# Side-chain swaps in a nanobody against an ABM domain-containing protein

The target was an ABM domain-containing protein from Actinomycetes, possibly a single domain of the full protein.

Target sequence: MDRPCTLTSWRVLPGQVDAFLDTARQLAEVLRQLPGAPGNLTLIQSVEDPAVFHSIGWFHSEGELEAMRRDTAARQLLEHLVTLSAECRPSAHRVIYPDR

Starting nanobody, numbered sequentially along the chain: QVQLVESGGGLVQAGGSLRLSCAASGSTSSIGSMGWYRQAPGKQRDFLAVIKRDGSTDYADSVKGRFTISRDNAKNTAYLQMNSLKVEDTAVYYCAAIQFVGIPSQYWGQGTQVTVSS

Backbone model:
């Protein structure tokens, strides 16, 4: 059970939420097209602070994660998400208890 | 580990110009985009301009045509040329840089004050 996932916390700048969501949808599409098993992106928004989001990238292997990190379109879209944000706190994790 | 230092702020009359600089130091080899933002008293931080390593740029509508972002990749320095300044441009101006080392990391400077008097 050593499937990698990424968790990134975002605070989106005022007036930029629509652009952020659009960019995240494009990133999700790029992840689905990566070689091997499809990547998946979960994006959640805080109910207490609508500017706060958390994204979870789900990968089947370290190879898929590395493919995303080297993919030009994915890197450009991630960079754009960061430019739309006041804060970005990325972290890498492994799945311990998947509920599926 | 990237440090950013802004300079060039100060007091200027409306209609005037200023040029801000943002020098990056430390582990600068993977810096991608550099950008400028501002925060006026009592307001949230606003995006102004971003420049990618390849030189492509984007601007907020509020400053398009008046502000120009540029960079010198050899010096790891970004610049913001601000023309036709207005009283509403009064704010603390922040530089940010994005570094990719496996994952994106965002770094901020401490800010430089720009005050536009009427």
């Amino acid at each position: 059970m050593d499937r990698p996932c990424t968790l990134t916390s975002w605070r989106v700048l005022p007036g930029q939420v629509d652009a952020f969501l659009d960019t995240a949808r494009q990133l999700a599409e790029v992840l689905r097209q990566l070689p091997g098993a499809p990547g998946n992106l979960t994006l959640i928004q805080s109910v207490e602070d609508p500017a706060v989001f958390h994204s979870i990238g789900w990968f089947h292997s370290e190879g898929e994660l590395e493919a995303m990190r080297r993919d030009t379109a994915a890197r450009q879209l991630l960079e754009h998400l960061v430019t739309l944000s006041a804060e970005c706190r990325p972290s890498a994790h492994r799945v311990i208890y998947p509920d599926r | 580990q990237v440090q950013l230092v802004e300079s060039g702020g100060g007091l200027v009359q409306a209609g005037g110009s200023l040029r801000l600089s943002c020098a990056a130091s430390g582990s600068t080899s993977s810096i991608g985009s550099m950008g400028w933002y501002r925060q006026a008293p009592g307001k949230q931080r606003d995006f102004l301009a971003v420049i990618k390593r390849d030189g492509s740029t984007d601007y907020a509508d509020s400053v398009k045509g008046r502000f120009t972002i540029s960079r010198d990749n050899a010096k790891n320095t970004a610049y913001l040329q601000m023309n036709s300044l207005k009283v509403e441009d009064t704010a603390v101006y922040y530089c940010a840089a994005i570094q990719f080392v496996g994952i994106p990391s965002q770094y901020w400077g401490q800010g430089t004050q720009v005050t536009v008097s009427s």

All structures and binding outcomes here were computed, so each is a prediction rather than a measurement.

1. K52R, in the nanobody's CDR2, was predicted to improve binding. K52 had no steady partner, whereas the arginine hydrogen-bonded to target H80, probably helped by its longer reach. Nearby, binder D54 gained a hydrogen bond to target Q76. Binder F100 lost its packing against target E79, and binder Q106 its hydrogen bonds to the target backbone, but the design became the running best.

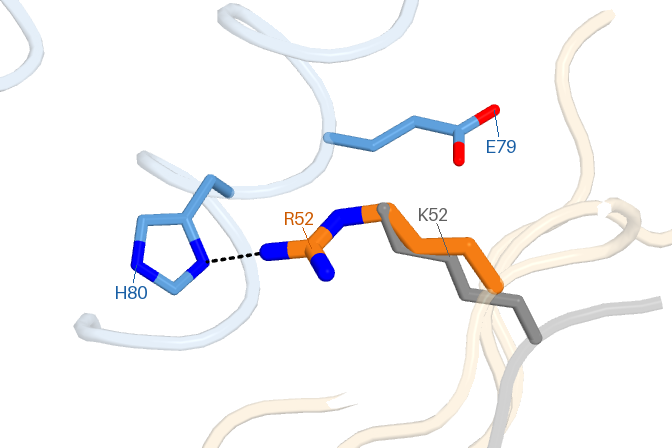
K52R beside target E79 and H80, with the old side chain in gray, the new one in orange and target residues in blue. Only one of the repeated predictions is pictured each time, with dashes for its possible hydrogen bonds; the text goes by what most predictions agree on, which may be fewer bonds.

2. Predicted affinity was far lower with D58L, also in CDR2. The aspartate had rested against target H80, and with leucine the nanobody could not be placed reliably. This suggested that the spot beside the histidine suited a polar or acidic group. D58 stayed.

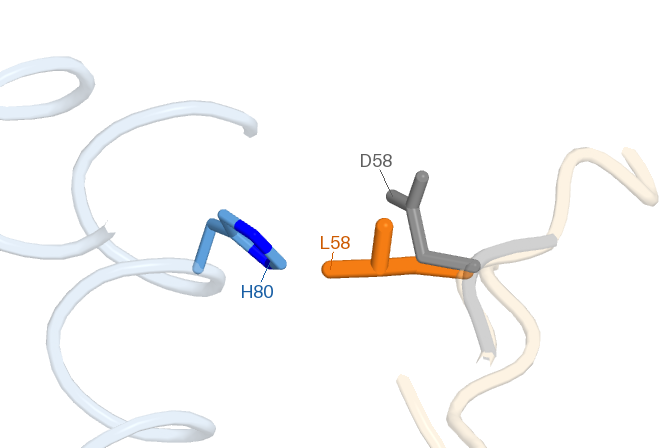
D58L laid onto the earlier design's pose, next to target H80.

3. The CDR1 swap S29D left predicted affinity about the same. Neither residue made steady contact with the target, so the added charge apparently had nothing to act on. The running best was unchanged.

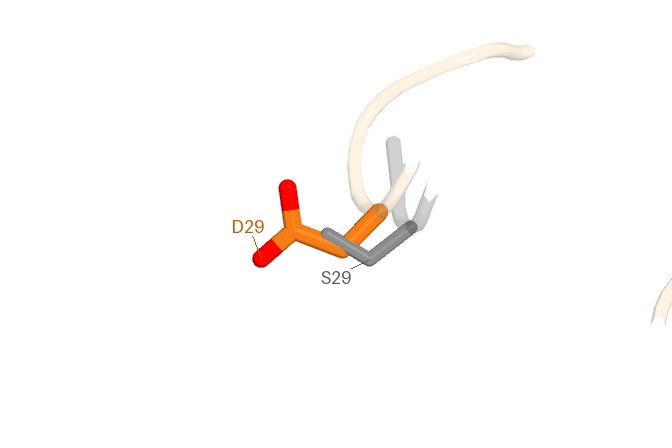
S29D, with no target residue near enough to draw.

4. I98L, in CDR3, was predicted to destabilize the complex severely and was dropped. I98 had packed against E79 and V82 on the target helix, while the leucine design had no dependable binding arrangement. The two side chains are the same size, so the fit probably depended on isoleucine's branch lying close to the backbone.

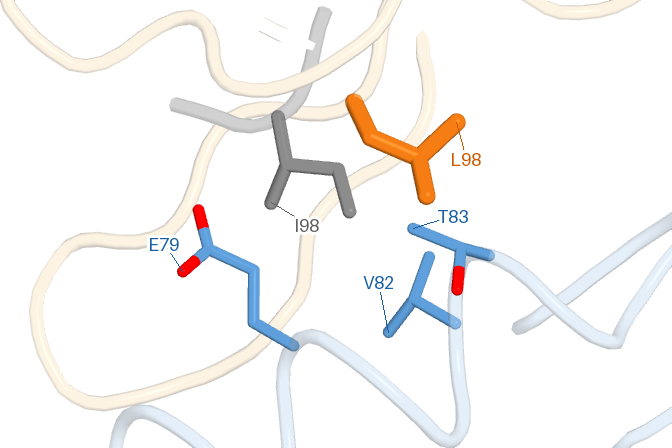
I98L with target E79, V82 and T83.

5. D58E made little difference to predicted binding. Glutamate hydrogen-bonded to target H80, and binder Q106 regained its bond to the backbone of target V82. However, binder R52 and D54 lost their bonds to target H80 and Q76. The exchange seemed roughly even, consistent with either acid suiting this position, and the running best kept D58.

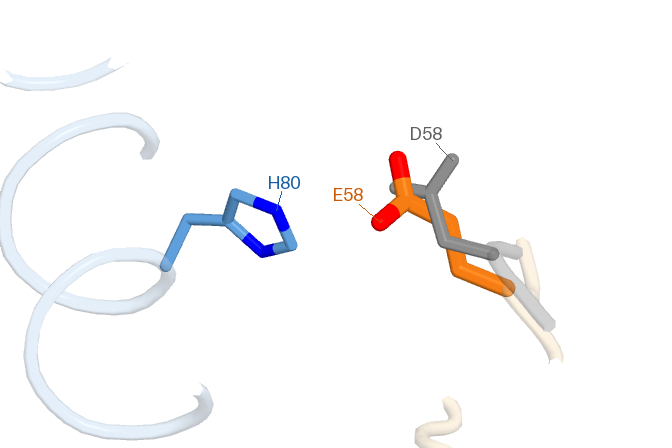
D58E beside target H80.

6. Together, the CDR3 swaps F100D, G102Q and Q106Y were predicted to impair binding greatly. F100 had lain against target R75 and L78, the G102 backbone had hydrogen-bonded to target R69, and Q106 had touched target V82. No convincing complex emerged afterward. Replacing an aromatic ring with a small acid was a plausible cause, but the swaps were not separated, and none was kept.

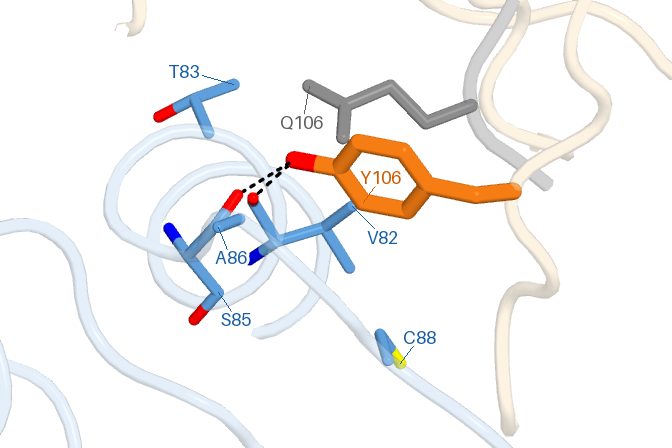
Q106Y among target V82, T83, S85, A86 and C88.

7. Combining V101L, G102E and S105T in CDR3 gave higher predicted affinity and a new running best. Their own contacts explained little. L101 only grazed target R75, where valine had made no steady contact. E102 brushed target R69 without glycine's backbone hydrogen bond, and position 105 still had no steady partner. Binder F100, however, gained a backbone hydrogen bond to target R75 and packed against target E79 again. The trio may have seated the loop better, though no single swap could be credited.

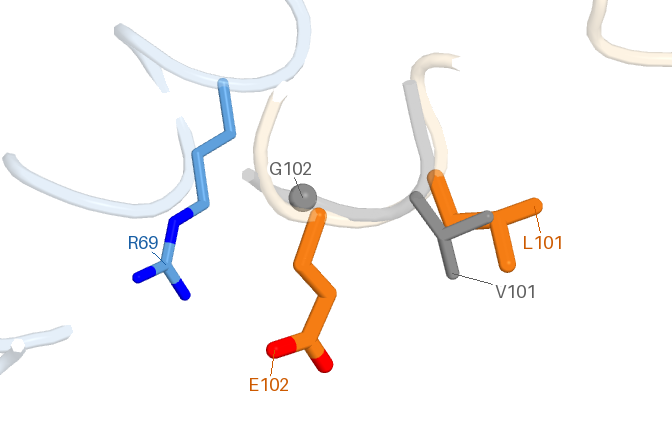
G102E and V101L with target R69.

8. A design with S33D in CDR1 and I98W and Q106N in CDR3 had much lower predicted affinity and was set aside. S33 had hydrogen-bonded to target E79, I98 had packed against target E79 and V82, and Q106 had also leaned on V82. The new design's placement was uncertain. An acid facing E79 could have been repelled, or tryptophan could have crowded the helix, but the individual effects remained unknown.

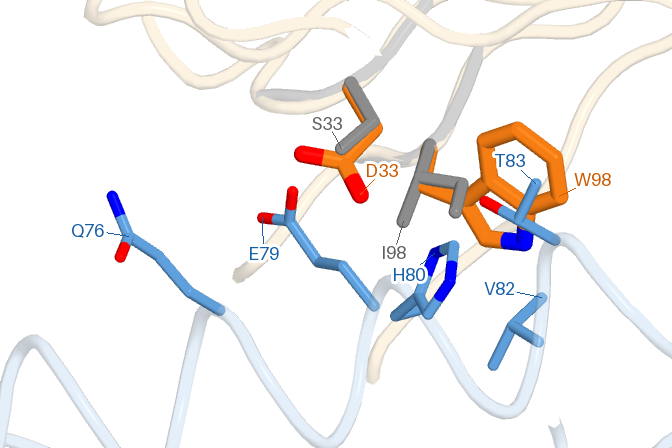
I98W and S33D laid onto the earlier design's pose, with target Q76, E79, H80, V82 and T83.

9. S33G alone was predicted to destabilize the complex sharply. Serine had bonded to target E79 through both its side chain and its backbone, and the glycine design found no reliable position on the target. Losing the hydroxyl probably mattered, and glycine may also have loosened CDR1. S33 was retained.

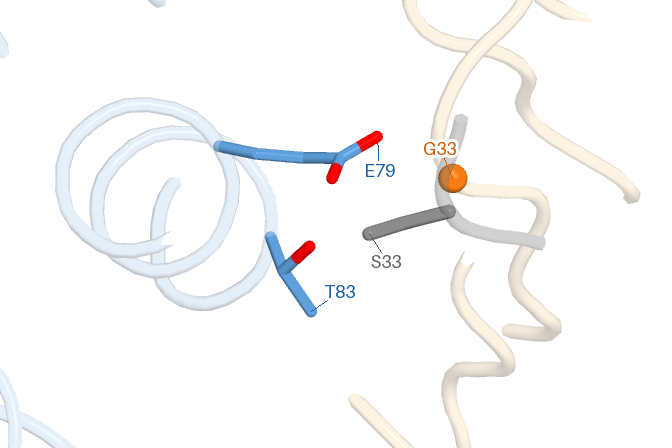
S33G near target E79 and T83.

10. With I103R in CDR3, predicted binding was essentially unchanged. Arginine lay against target P90 as isoleucine had, presumably because its hydrocarbon stem could do the same job. The running best kept I103.

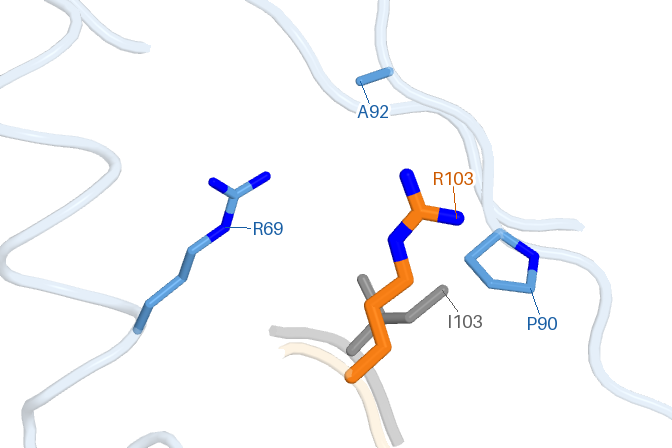
I103R with target R69, P90 and A92.

11. V50I in CDR2, with E102D and I103L in CDR3, was predicted to impair binding heavily. The nanobody shifted, and position 50 moved from target T83 to E79. D102 formed a salt bridge and a backbone hydrogen bond with target R69, and L103 reached target T6 and S91 as well as P90. Binder R52 left target H80 for a salt bridge with E79, binder S33 lost its backbone bond to E79, and binder F47 came away from target Q16. The new contacts apparently could not repay the disruption of the old ones, and the swaps were discarded.

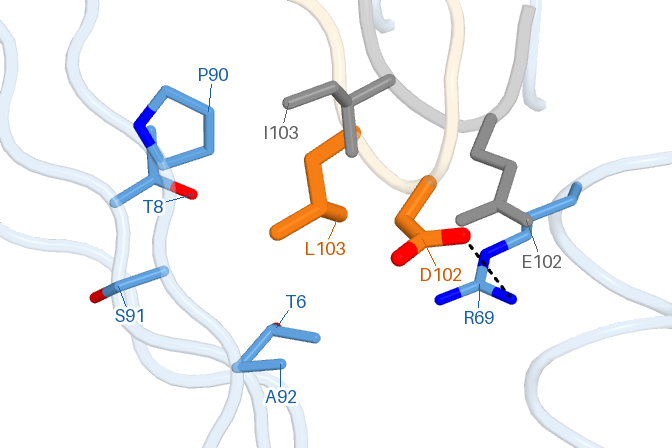
I103L and E102D with target T6, T8, R69, P90, S91 and A92.

12. I103E had no clear effect on predicted affinity. Packing against target P90 gave way to a salt bridge with target R69, perhaps an even trade because exposed charges also interact well with water. The running best stood.

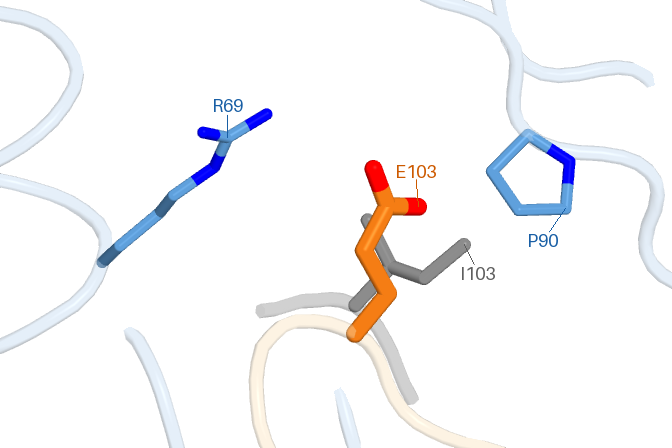
I103E with target R69 and P90.

13. The CDR3 swap Q106R was predicted to stabilize the complex and joined the running best. Glutamine had only packed against target V82. Arginine kept that contact and hydrogen-bonded to the backbone of target V82, S85 and A86. Its long, donor-rich side chain probably suited the carbonyls exposed where the helix ended. Elsewhere in the binder, F47 gained packing against target L84 and the L101 backbone bonded to target R75, while I103 eased away from target P90.

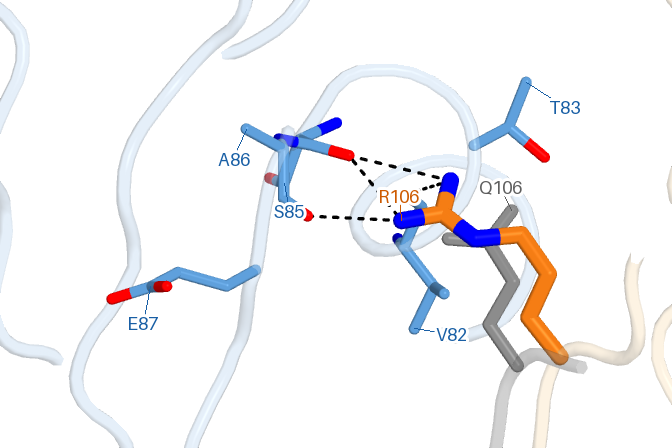
Q106R among target V82, T83, S85, A86 and E87.

14. Predicted affinity fell steeply with R106T. Arginine's backbone bonds and packing at target V82 gave way to a complex that could not be modelled with confidence. Threonine was probably too short for a gap that both glutamine and arginine could span, and R106 stayed.

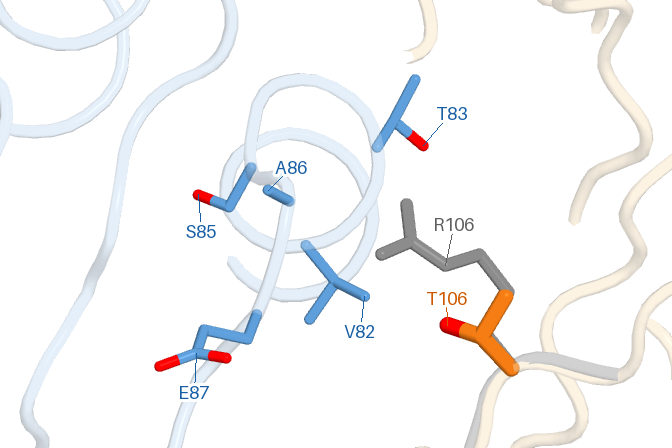
R106T laid onto the earlier design's pose, with target V82, T83, S85, A86 and E87.

15. I103L by itself left predicted binding about level and was not adopted. Both residues merely skimmed target P90. This hinted that the loss in design 11 had come from its other swaps or their combination, although the running best had changed since then.

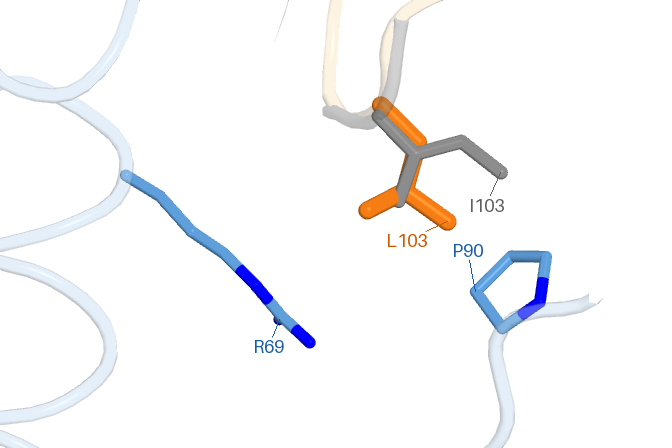
I103L near target R69 and P90.

16. R52L, F100Q and R106Q together were predicted to destabilize the complex greatly, leaving the running best in place. They removed the arginine bonded to target H80, the ring lying across target R75, L78 and E79, and the arginine at the helix end. No trustworthy arrangement remained. Glutamine at 106 had been tolerated earlier, so that reversal alone seemed unlikely to explain the whole loss.

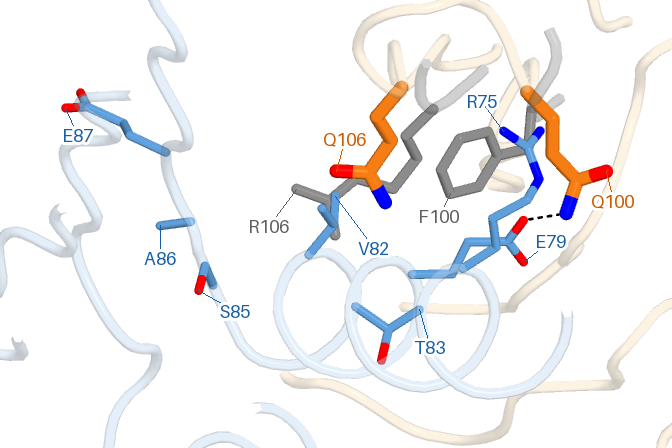
R106Q and F100Q with target R75, E79, V82, T83, S85, A86 and E87.

Design 13 was the best overall. It carried K52R, V101L, G102E, S105T and Q106R, had a confidently modelled interface, and was predicted to bind far better than the starting nanobody.

Final sequence: QVQLVESGGGLVQAGGSLRLSCAASGSTSSIGSMGWYRQAPGKQRDFLAVIRRDGSTDYADSVKGRFTISRDNAKNTAYLQMNSLKVEDTAVYYCAAIQFLEIPTRYWGQGTQVTVSS

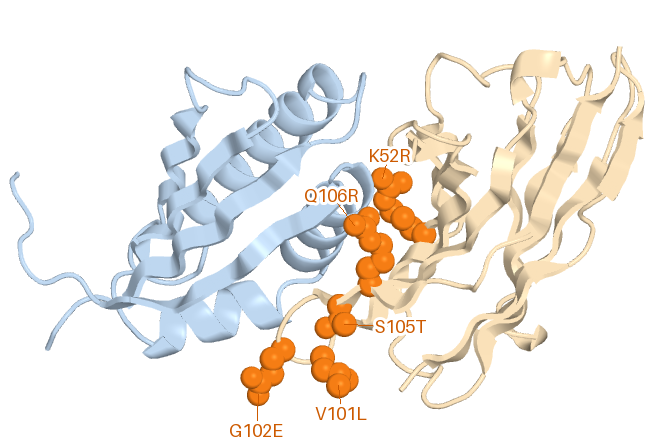
The whole final complex, with the target in pale blue, the binder in pale orange and side chains that differ from the start as orange spheres.

The predictions favored a binder that gripped the target helix from R75 to L84 and the backbone just beyond it. Binder I98, F100 and P104 supplied nonpolar packing along the helix, and even leucine failed to replace isoleucine at 98. Around them, the preferred polar residues were serine at 33 for target E79, arginine at 52 and an acid at 58 for target H80, and arginine at 106 for the backbone of target V82, S85 and A86. Binder Y37, F47 and V50 covered target T83, and binder Q44 met target P14, though none was varied alone. The L101, E102 and T105 swaps were favored as a set.

The predictions argued against glycine at 33, leucine at 58 or 98, and a short threonine at 106. Replacing F100 with a polar residue also looked risky, although it was tried only alongside other swaps. Binder positions 29 and 103 tolerated change without predicted gain, and extra contacts around target R69 and P90 did not appear worth a shifted grip on the helix.